# Nanobody design against a Strongyloidea profilin

Target, profilin from Strongyloidea: MNKVTDFDSSPNWITQEEAAAAGRGFANKDGLLGTGLKFEGEKYFVLNADDDRVIGKKGSQGFFIYKTGQAVIISIYEGGVQPEACSKTTGALADYFKSINY

Starting nanobody (VHH), numbered sequentially: QVQLVETGGGLVQAGGSLRLSCVASGGNFSKYFFGWFRQAPGKERDFVAGIFPSDGTTYYQDSVKGRFTISRDNAKNTVYLQMNSLKPEDTAVYYCKAFRMVGGGFLVLRGVWGRGTLVTVSS

The predicted pose of the binder on its target:
Amino acid sequence: MNKVTDFDSSPNWITQEEAAAAGRGFANKDGLLGTGLKFEGEKYFVLNADDDRVIGKKGSQGFFIYKTGQAVIISIYEGGVQPEACSKTTGALADYFKSINY
Amino acid sequence: QVQLVETGGGLVQAGGSLRLSCVASGGNFSKYFFGWFRQAPGKERDFVAGIFPSDGTTYYQDSVKGRFTISRDNAKNTVYLQMNSLKPEDTAVYYCKAFRMVGGGFLVLRGVWGRGTLVTVSS
């Protein structure tokens, strides 16, 4: 039996340690490509890693990470219907932050 | 998981005003950075305005500064975008998004992607 759970009072989406590992990965992109990243307890393959963007997948799920001067923006999508929306939205926020040196 | 519904779009003449609403349900509204984004046909999705939790610091794309105001009402779990002095260039579908703040400057977007609300500004 599956209960609907209120996720907001729980930190279970992405833990602080999972986010920190993603952030540290920009300094070790080859390591990321080899080991992947873990989000919400699930391991994702890293498909591409640039100086300010990391892309990964786990089956039909995936993520986009954009790094700015002071922020790391992570989006996670389920199913194939949202990859473009995730990329465009996180990218738009990242671009704005960069334009103001944030 | 936070769910967001955007409303308030419509047809307005240049120089007019509209107020968009983004009603959030589920989750702890006070923990999220909220951003308004827009996408015109054939163009990339752009950031419009954002509001941080805690101190309520706001940010605006240069093209809307002085004309648009983002605000939040924690009692109603609602984020607003007051759009004044509208121009035809503001025509777009507007989207509201919530990013969970995870210490150390991390913003995490996860959840259902809404349809947005259409704003059409006629000259």

All structures and binding outcomes here were predicted by computation, and none was measured.

## Step 1: Asn28Thr

The binder with Asn28Thr was predicted to bind about as avidly as the baseline, the best design so far, which here was the starting nanobody. Both side chains at this CDR1 position only grazed target Asp8, suggesting that little depended on it. The change was not kept.

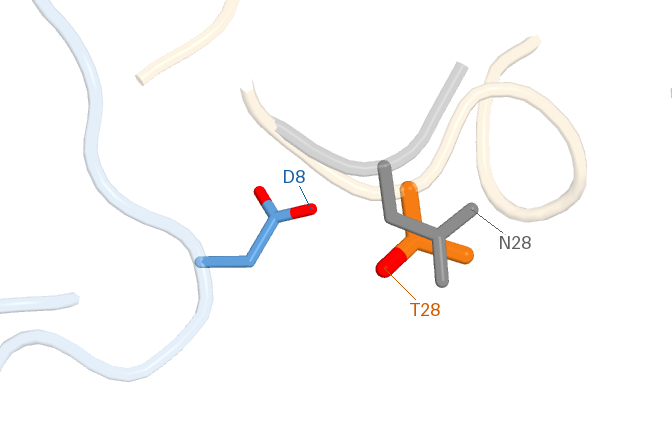
Asn28Thr near target Asp8, with the old side chain in gray, the new one in orange and target residues in blue. In every panel, a dashed line is a polar contact in that particular model; only those that persist from model to model count as bonds in the text.

## Step 2: Leu109Asn

Benchmarked against the baseline, Leu109Asn ranked higher for predicted binding and was carried forward. This CDR3 residue lay along a target strand, hydrogen-bonding backbone to backbone with Ile74 and Ile76. Asparagine gave up leucine's packing on target Thr89 but added a hydrogen bond to Ser75, whose hydroxyl plausibly suited a polar partner. Nearby, binder Gly111 extended the backbone pairing, and binder Leu107 gained packing on target Ile73 and Phe97.

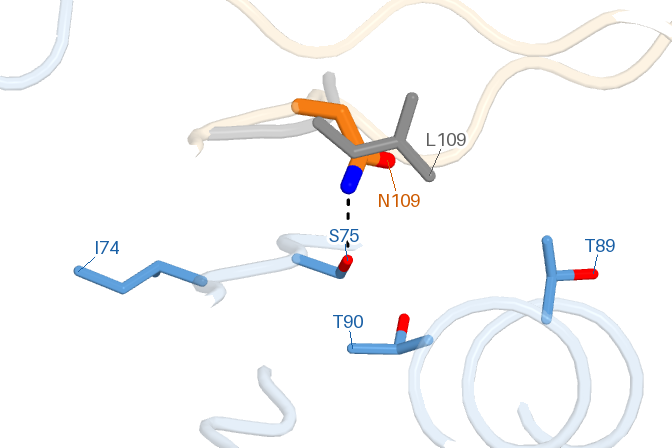
Leu109Asn with target Ile74, Ser75, Thr89 and Thr90.

## Step 3: Phe52Leu and Phe106Ser

According to the model, Phe52Leu with Phe106Ser likely diminished binding, and the pair was discarded. In CDR2, Leu52 lost the phenylalanine's contact with target Tyr102. In CDR3, Phe106 had covered target Ala19, Ala20, Gly23 and Val72, whereas serine merely brushed Ala19 and Val72. The pose also shifted. Lost nonpolar packing was a plausible cause, but the two effects could not be separated.

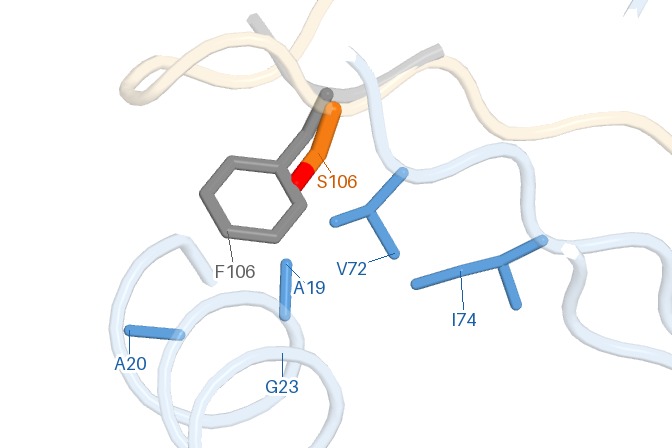
Phe106Ser with target Ala19, Ala20, Gly23 and Val72.

## Step 4: Phe106Leu

With Phe106Leu alone, the binder was expected to bind less avidly than the baseline, so phenylalanine stayed. Leucine still packed on target Ala19 and Val72 but missed Ala20 and Gly23. Such small residues leave a shallow surface on a helix, which a broad ring probably covered better than a branched chain.

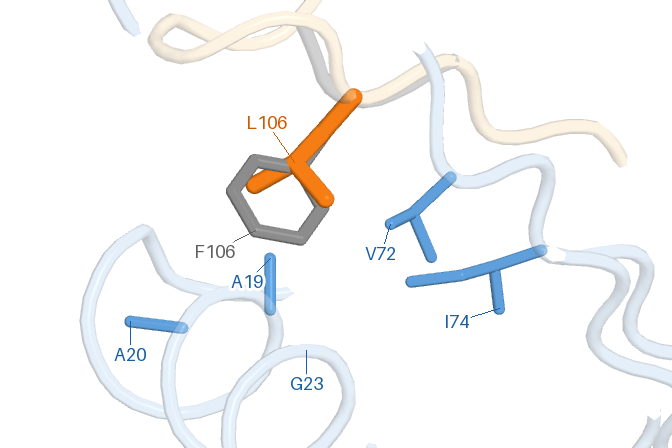
Phe106Leu with target Ala19, Ala20, Gly23 and Val72.

## Step 5: Gly111Asp

The Gly111Asp variant ranked above the baseline for predicted binding and replaced it. Aspartate preserved this CDR3 position's backbone hydrogen bond to target Ile76 and added packing on Tyr77 and Cys86. It formed no salt bridge, so the benefit may have come from filling space or restraining a flexible loop. Framework contacts also rearranged: binder Glu44 reached target Lys88, while binder Phe37 and Arg45 lost contacts with the same helix.

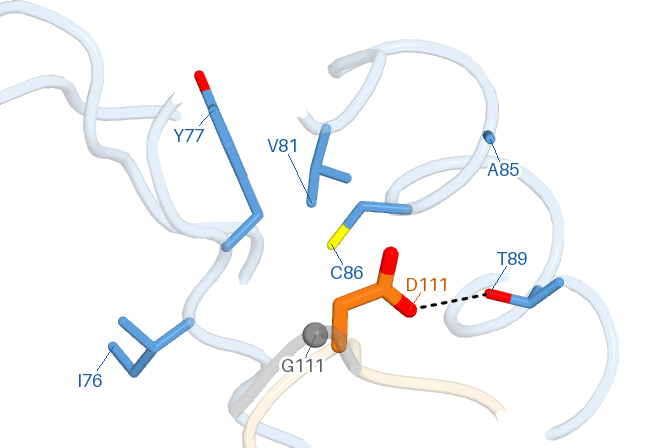
Gly111Asp with target Ile76, Tyr77 and Cys86.

## Step 6: Arg100Lys

The model indicated that Arg100Lys likely had little effect on binding, and it was not adopted. The CDR3 arginine had packed on target Phe7 and Trp13. Lysine retained Trp13, and binder Tyr32 picked up Phe7, which perhaps made the exchange an even one.

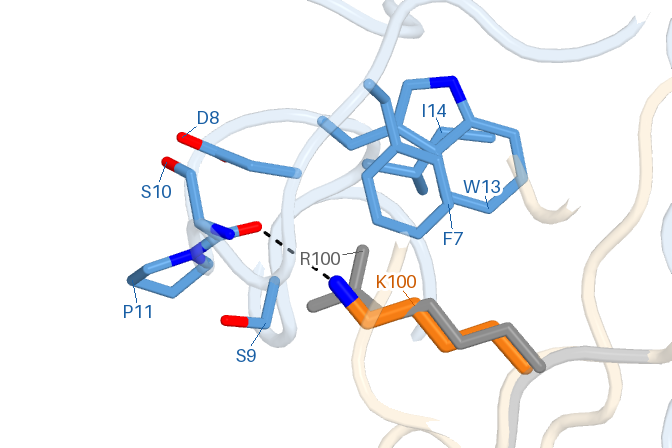
Arg100Lys with target Phe7, Asp8 and Trp13.

## Step 7: Phe33Leu

The Phe33Leu binder was predicted to bind far less avidly than the baseline and was rejected. In CDR1, Phe33 had rested against Leu93 and Phe97 on a target helix; leucine made only glancing contact with Phe97. Hydrophobicity alone was evidently insufficient, and the ring's reach probably mattered.

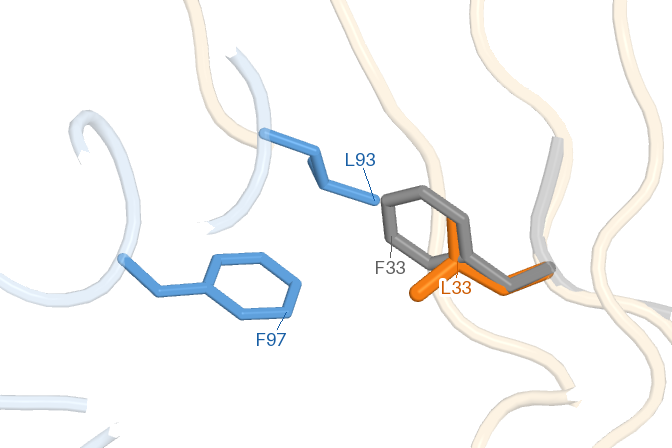
Phe33Leu with target Leu93 and Phe97.

## Step 8: Arg100Val and Gly103Thr

Against the baseline, Arg100Val with Gly103Thr ranked about equally for predicted binding, and neither was kept. Valine, like lysine, held on to target Trp13 but not Phe7. Further along CDR3, threonine skimmed target Gln16 just as glycine had. In this combination at least, position 100 did not appear to need a positive charge.

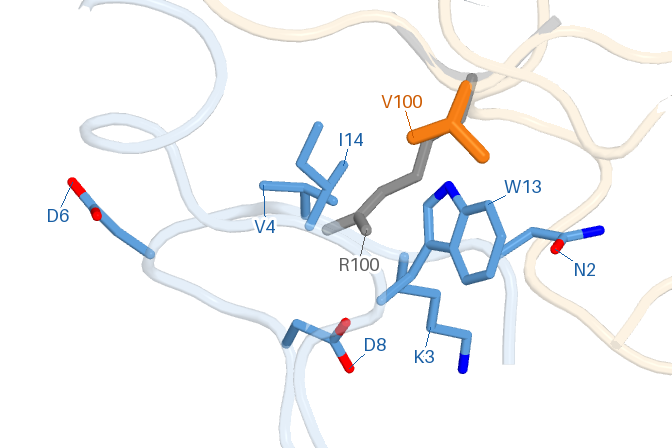
Arg100Val with target Asp8, Trp13 and Ile14.

## Step 9: Phe99Leu and Arg110Asn

By the model's estimate, Phe99Leu with Arg110Asn likely diminished binding greatly, and this CDR3 pair was dropped. Leu99 kept the phenylalanine's packing on target Leu93 but lost Ile73. Arg110 had formed salt bridges with target Glu40 and Glu78, whereas asparagine found no stable partner. The pose moved, and binder Phe33 and Phe47 lost their packing on target Leu93. Either change could have contributed.

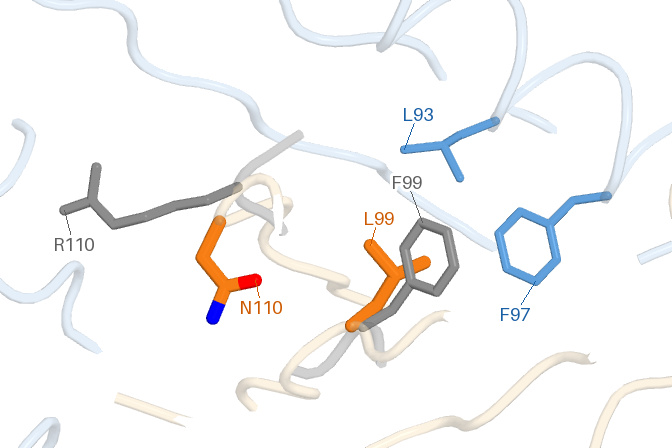
Arg110Asn and Phe99Leu with target Leu93 and Phe97, the old binder superposed on the new pose.

## Step 10: Leu107Arg

With Leu107Arg, the binder was expected to bind much less avidly than the baseline, which stood. Arginine maintained this CDR3 residue's backbone bonds to target Val72 and Ile74 and its packing on Ile73, but traded Phe97 for packing and a hydrogen bond with Tyr102. That bond probably could not repay the lost packing and the cost of bringing a charge into nonpolar surroundings.

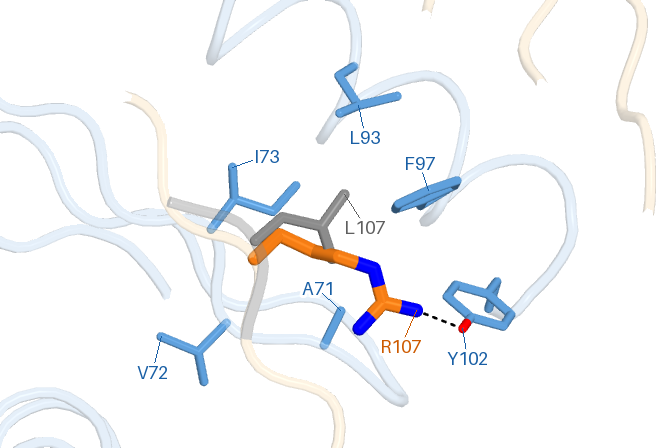
Leu107Arg with target Ile73, Phe97 and Tyr102.

## Step 11: Leu107Val

Leu107Val ranked far below the baseline for predicted binding and was set aside. Valine kept the backbone bonds and packing on target Ile73 but fell short of Phe97. The pose shifted, and binder Phe99 lost target Ile73. Since both replacements at 107 gave up Phe97, leucine's value seemed to lie in bridging the target's strand and helix.

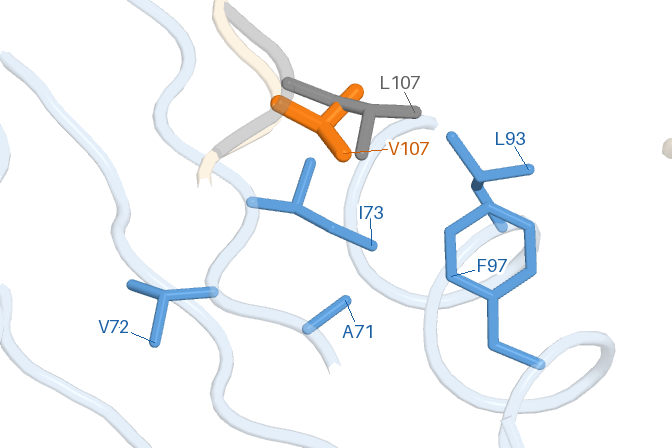
Leu107Val with target Ile73, Leu93 and Phe97.

## Step 12: Arg110Tyr

The model suggested that Arg110Tyr likely weakened binding sharply, so arginine was retained. Tyrosine packed on target Trp13, Glu40 and Ile76 and hydrogen-bonded to Glu40 and the backbone of Asn12 and Ile14. Being neutral, however, it could not reproduce the salt bridges to Glu40 and Glu78, and the new contacts apparently did not compensate.

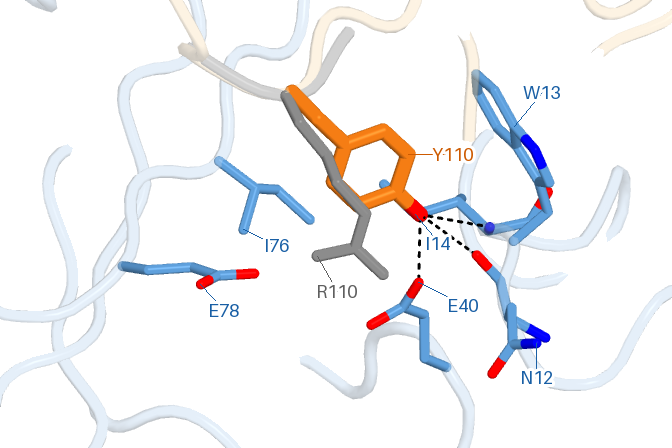
Arg110Tyr with target Trp13, Glu40, Ile76 and Glu78.

## Step 13: Arg110Leu

The binder carrying Arg110Leu was predicted to bind far less avidly than the baseline and was not pursued. Leucine made no lasting target contact, and neighboring binder Asn109 lost its backbone bond to target Ile76. Every neutral replacement at 110 had forfeited the salt bridges, pointing to a need for positive charge between the target's glutamates.

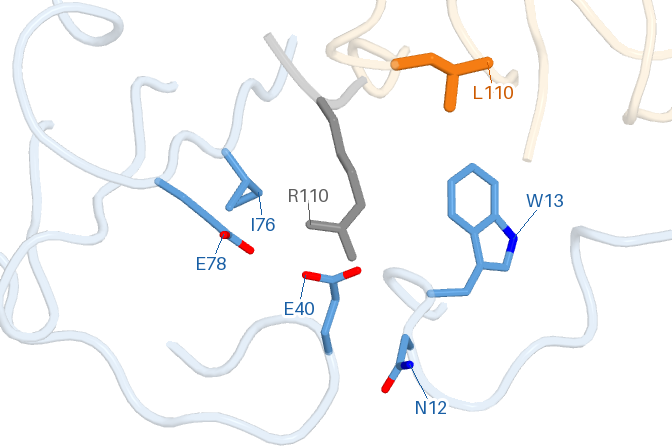
Arg110Leu with target Glu40, Ile76 and Glu78.

## Step 14: Asn109Ser

Compared with the baseline, Asn109Ser ranked much lower for predicted binding, and asparagine stayed. Serine preserved the backbone pairing but lost the side-chain hydrogen bonds to target Ser75 and the Ile74 backbone, along with packing on Ser75. The site seemed to call for both reach and polarity, which asparagine combined and neither leucine nor serine did.

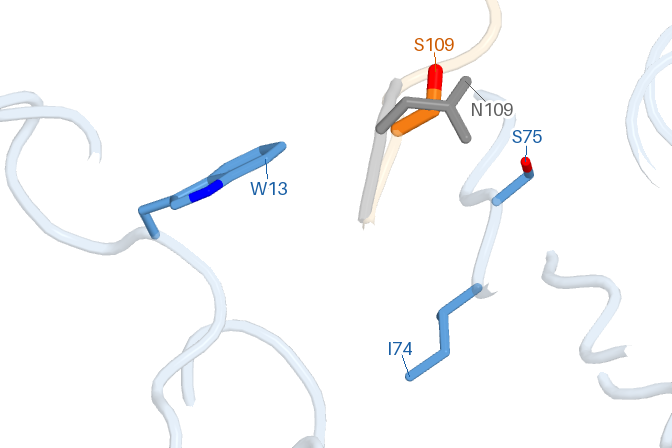
Asn109Ser with target Trp13, Ile74 and Ser75.

## Step 15: Arg100Gln

In the model, Arg100Gln likely diminished binding, and it was rejected. Glutamine replaced packing on target Phe7 and Trp13 with hydrogen bonds to Asn12 and Trp13. The tolerated lysine and valine had both packed on Trp13, so that contact may have mattered, although binder Asn109, Asp111 and Trp113 also lost contacts here.

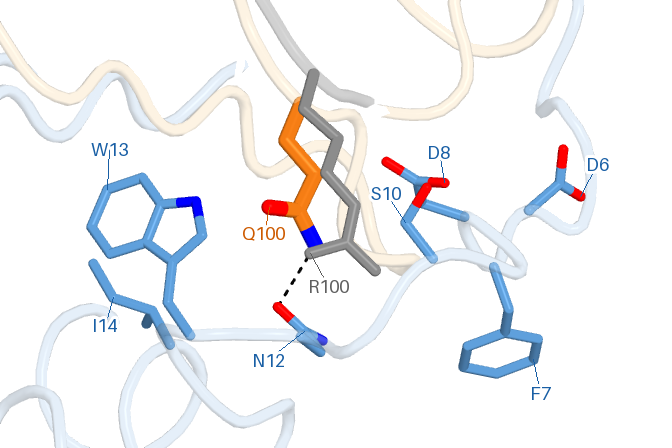
Arg100Gln with target Phe7, Asn12 and Trp13.

## Step 16: Tyr59Ser

The Tyr59Ser binder was expected to bind about as avidly as the baseline, which remained unchanged. The CDR2 tyrosine had packed on target Tyr96 and Ile100, and serine kept only Tyr96. The contact with Ile100 therefore appeared dispensable.

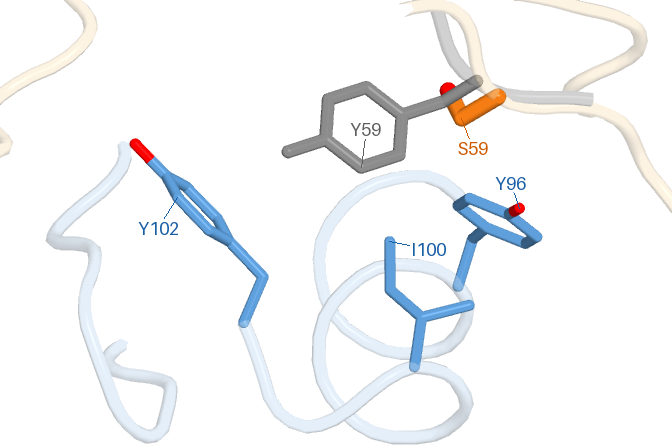
Tyr59Ser with target Tyr96, Ile100 and Tyr102.

## Step 17: Met101Ile and Gly105Lys

Measured against the baseline by prediction, Met101Ile with Gly105Lys ranked higher for binding, and both CDR3 changes were kept. Isoleucine lost methionine's faint contact with target Phe7, while lysine simply retained glycine's backbone bond to target Val72. These contacts did not explain the gain, and neither change could be credited alone.

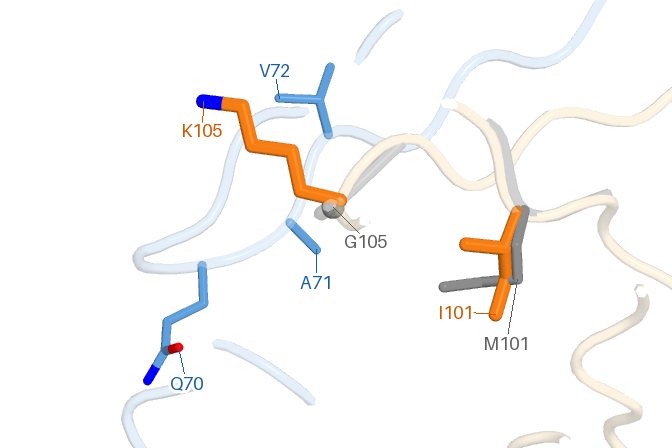
Gly105Lys and Met101Ile with target Gln70, Ala71 and Val72.

## The resulting design

The best design combined Met101Ile, Gly105Lys, Leu109Asn and Gly111Asp. It ranked far above the starting nanobody for predicted binding, and its interface was modelled with confidence.

Final sequence: QVQLVETGGGLVQAGGSLRLSCVASGGNFSKYFFGWFRQAPGKERDFVAGIFPSDGTTYYQDSVKGRFTISRDNAKNTVYLQMNSLKPEDTAVYYCKAFRIVGGKFLVNRDVWGRGTLVTVSS

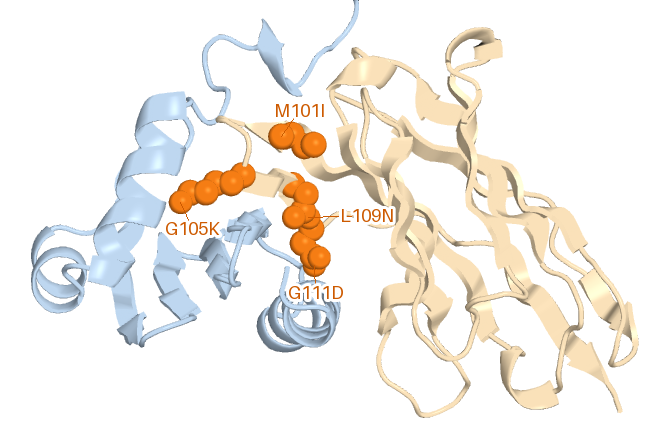
The final complex, with the target in pale blue, the binder in pale orange and side chains that differ from the start as orange spheres.

## What this target wants from a binder

The predictions favored a CDR3 that paired its backbone, at positions 105, 107, 109 and 111, with the target strand at Val72, Ile74 and Ile76. Side chains along it suited their local partners: an aromatic ring at 106 over target Ala19, Ala20 and Gly23; leucine at 107 spanning target Ile73 and Phe97; asparagine at 109 for target Ser75; arginine at 110 for target Glu40 and Glu78; and aspartate rather than glycine at 111, against target Tyr77 and Cys86.

They also favored binder Phe33 on the target helix bearing Leu93 and Phe97. Binder Phe52 and Phe99 packed on that helix too, but were never varied alone. Binder positions 28 and 59 tolerated the substitutions tried, as did 100 when packing on target Trp13 survived.

The changes to avoid, by these predictions, were shrinking binder residues 33, 106, 107 or 109, placing a charge at 107, and removing the charge at 110. New hydrogen bonds at 100, 107 and 110 did not appear to make up for lost packing or salt bridges.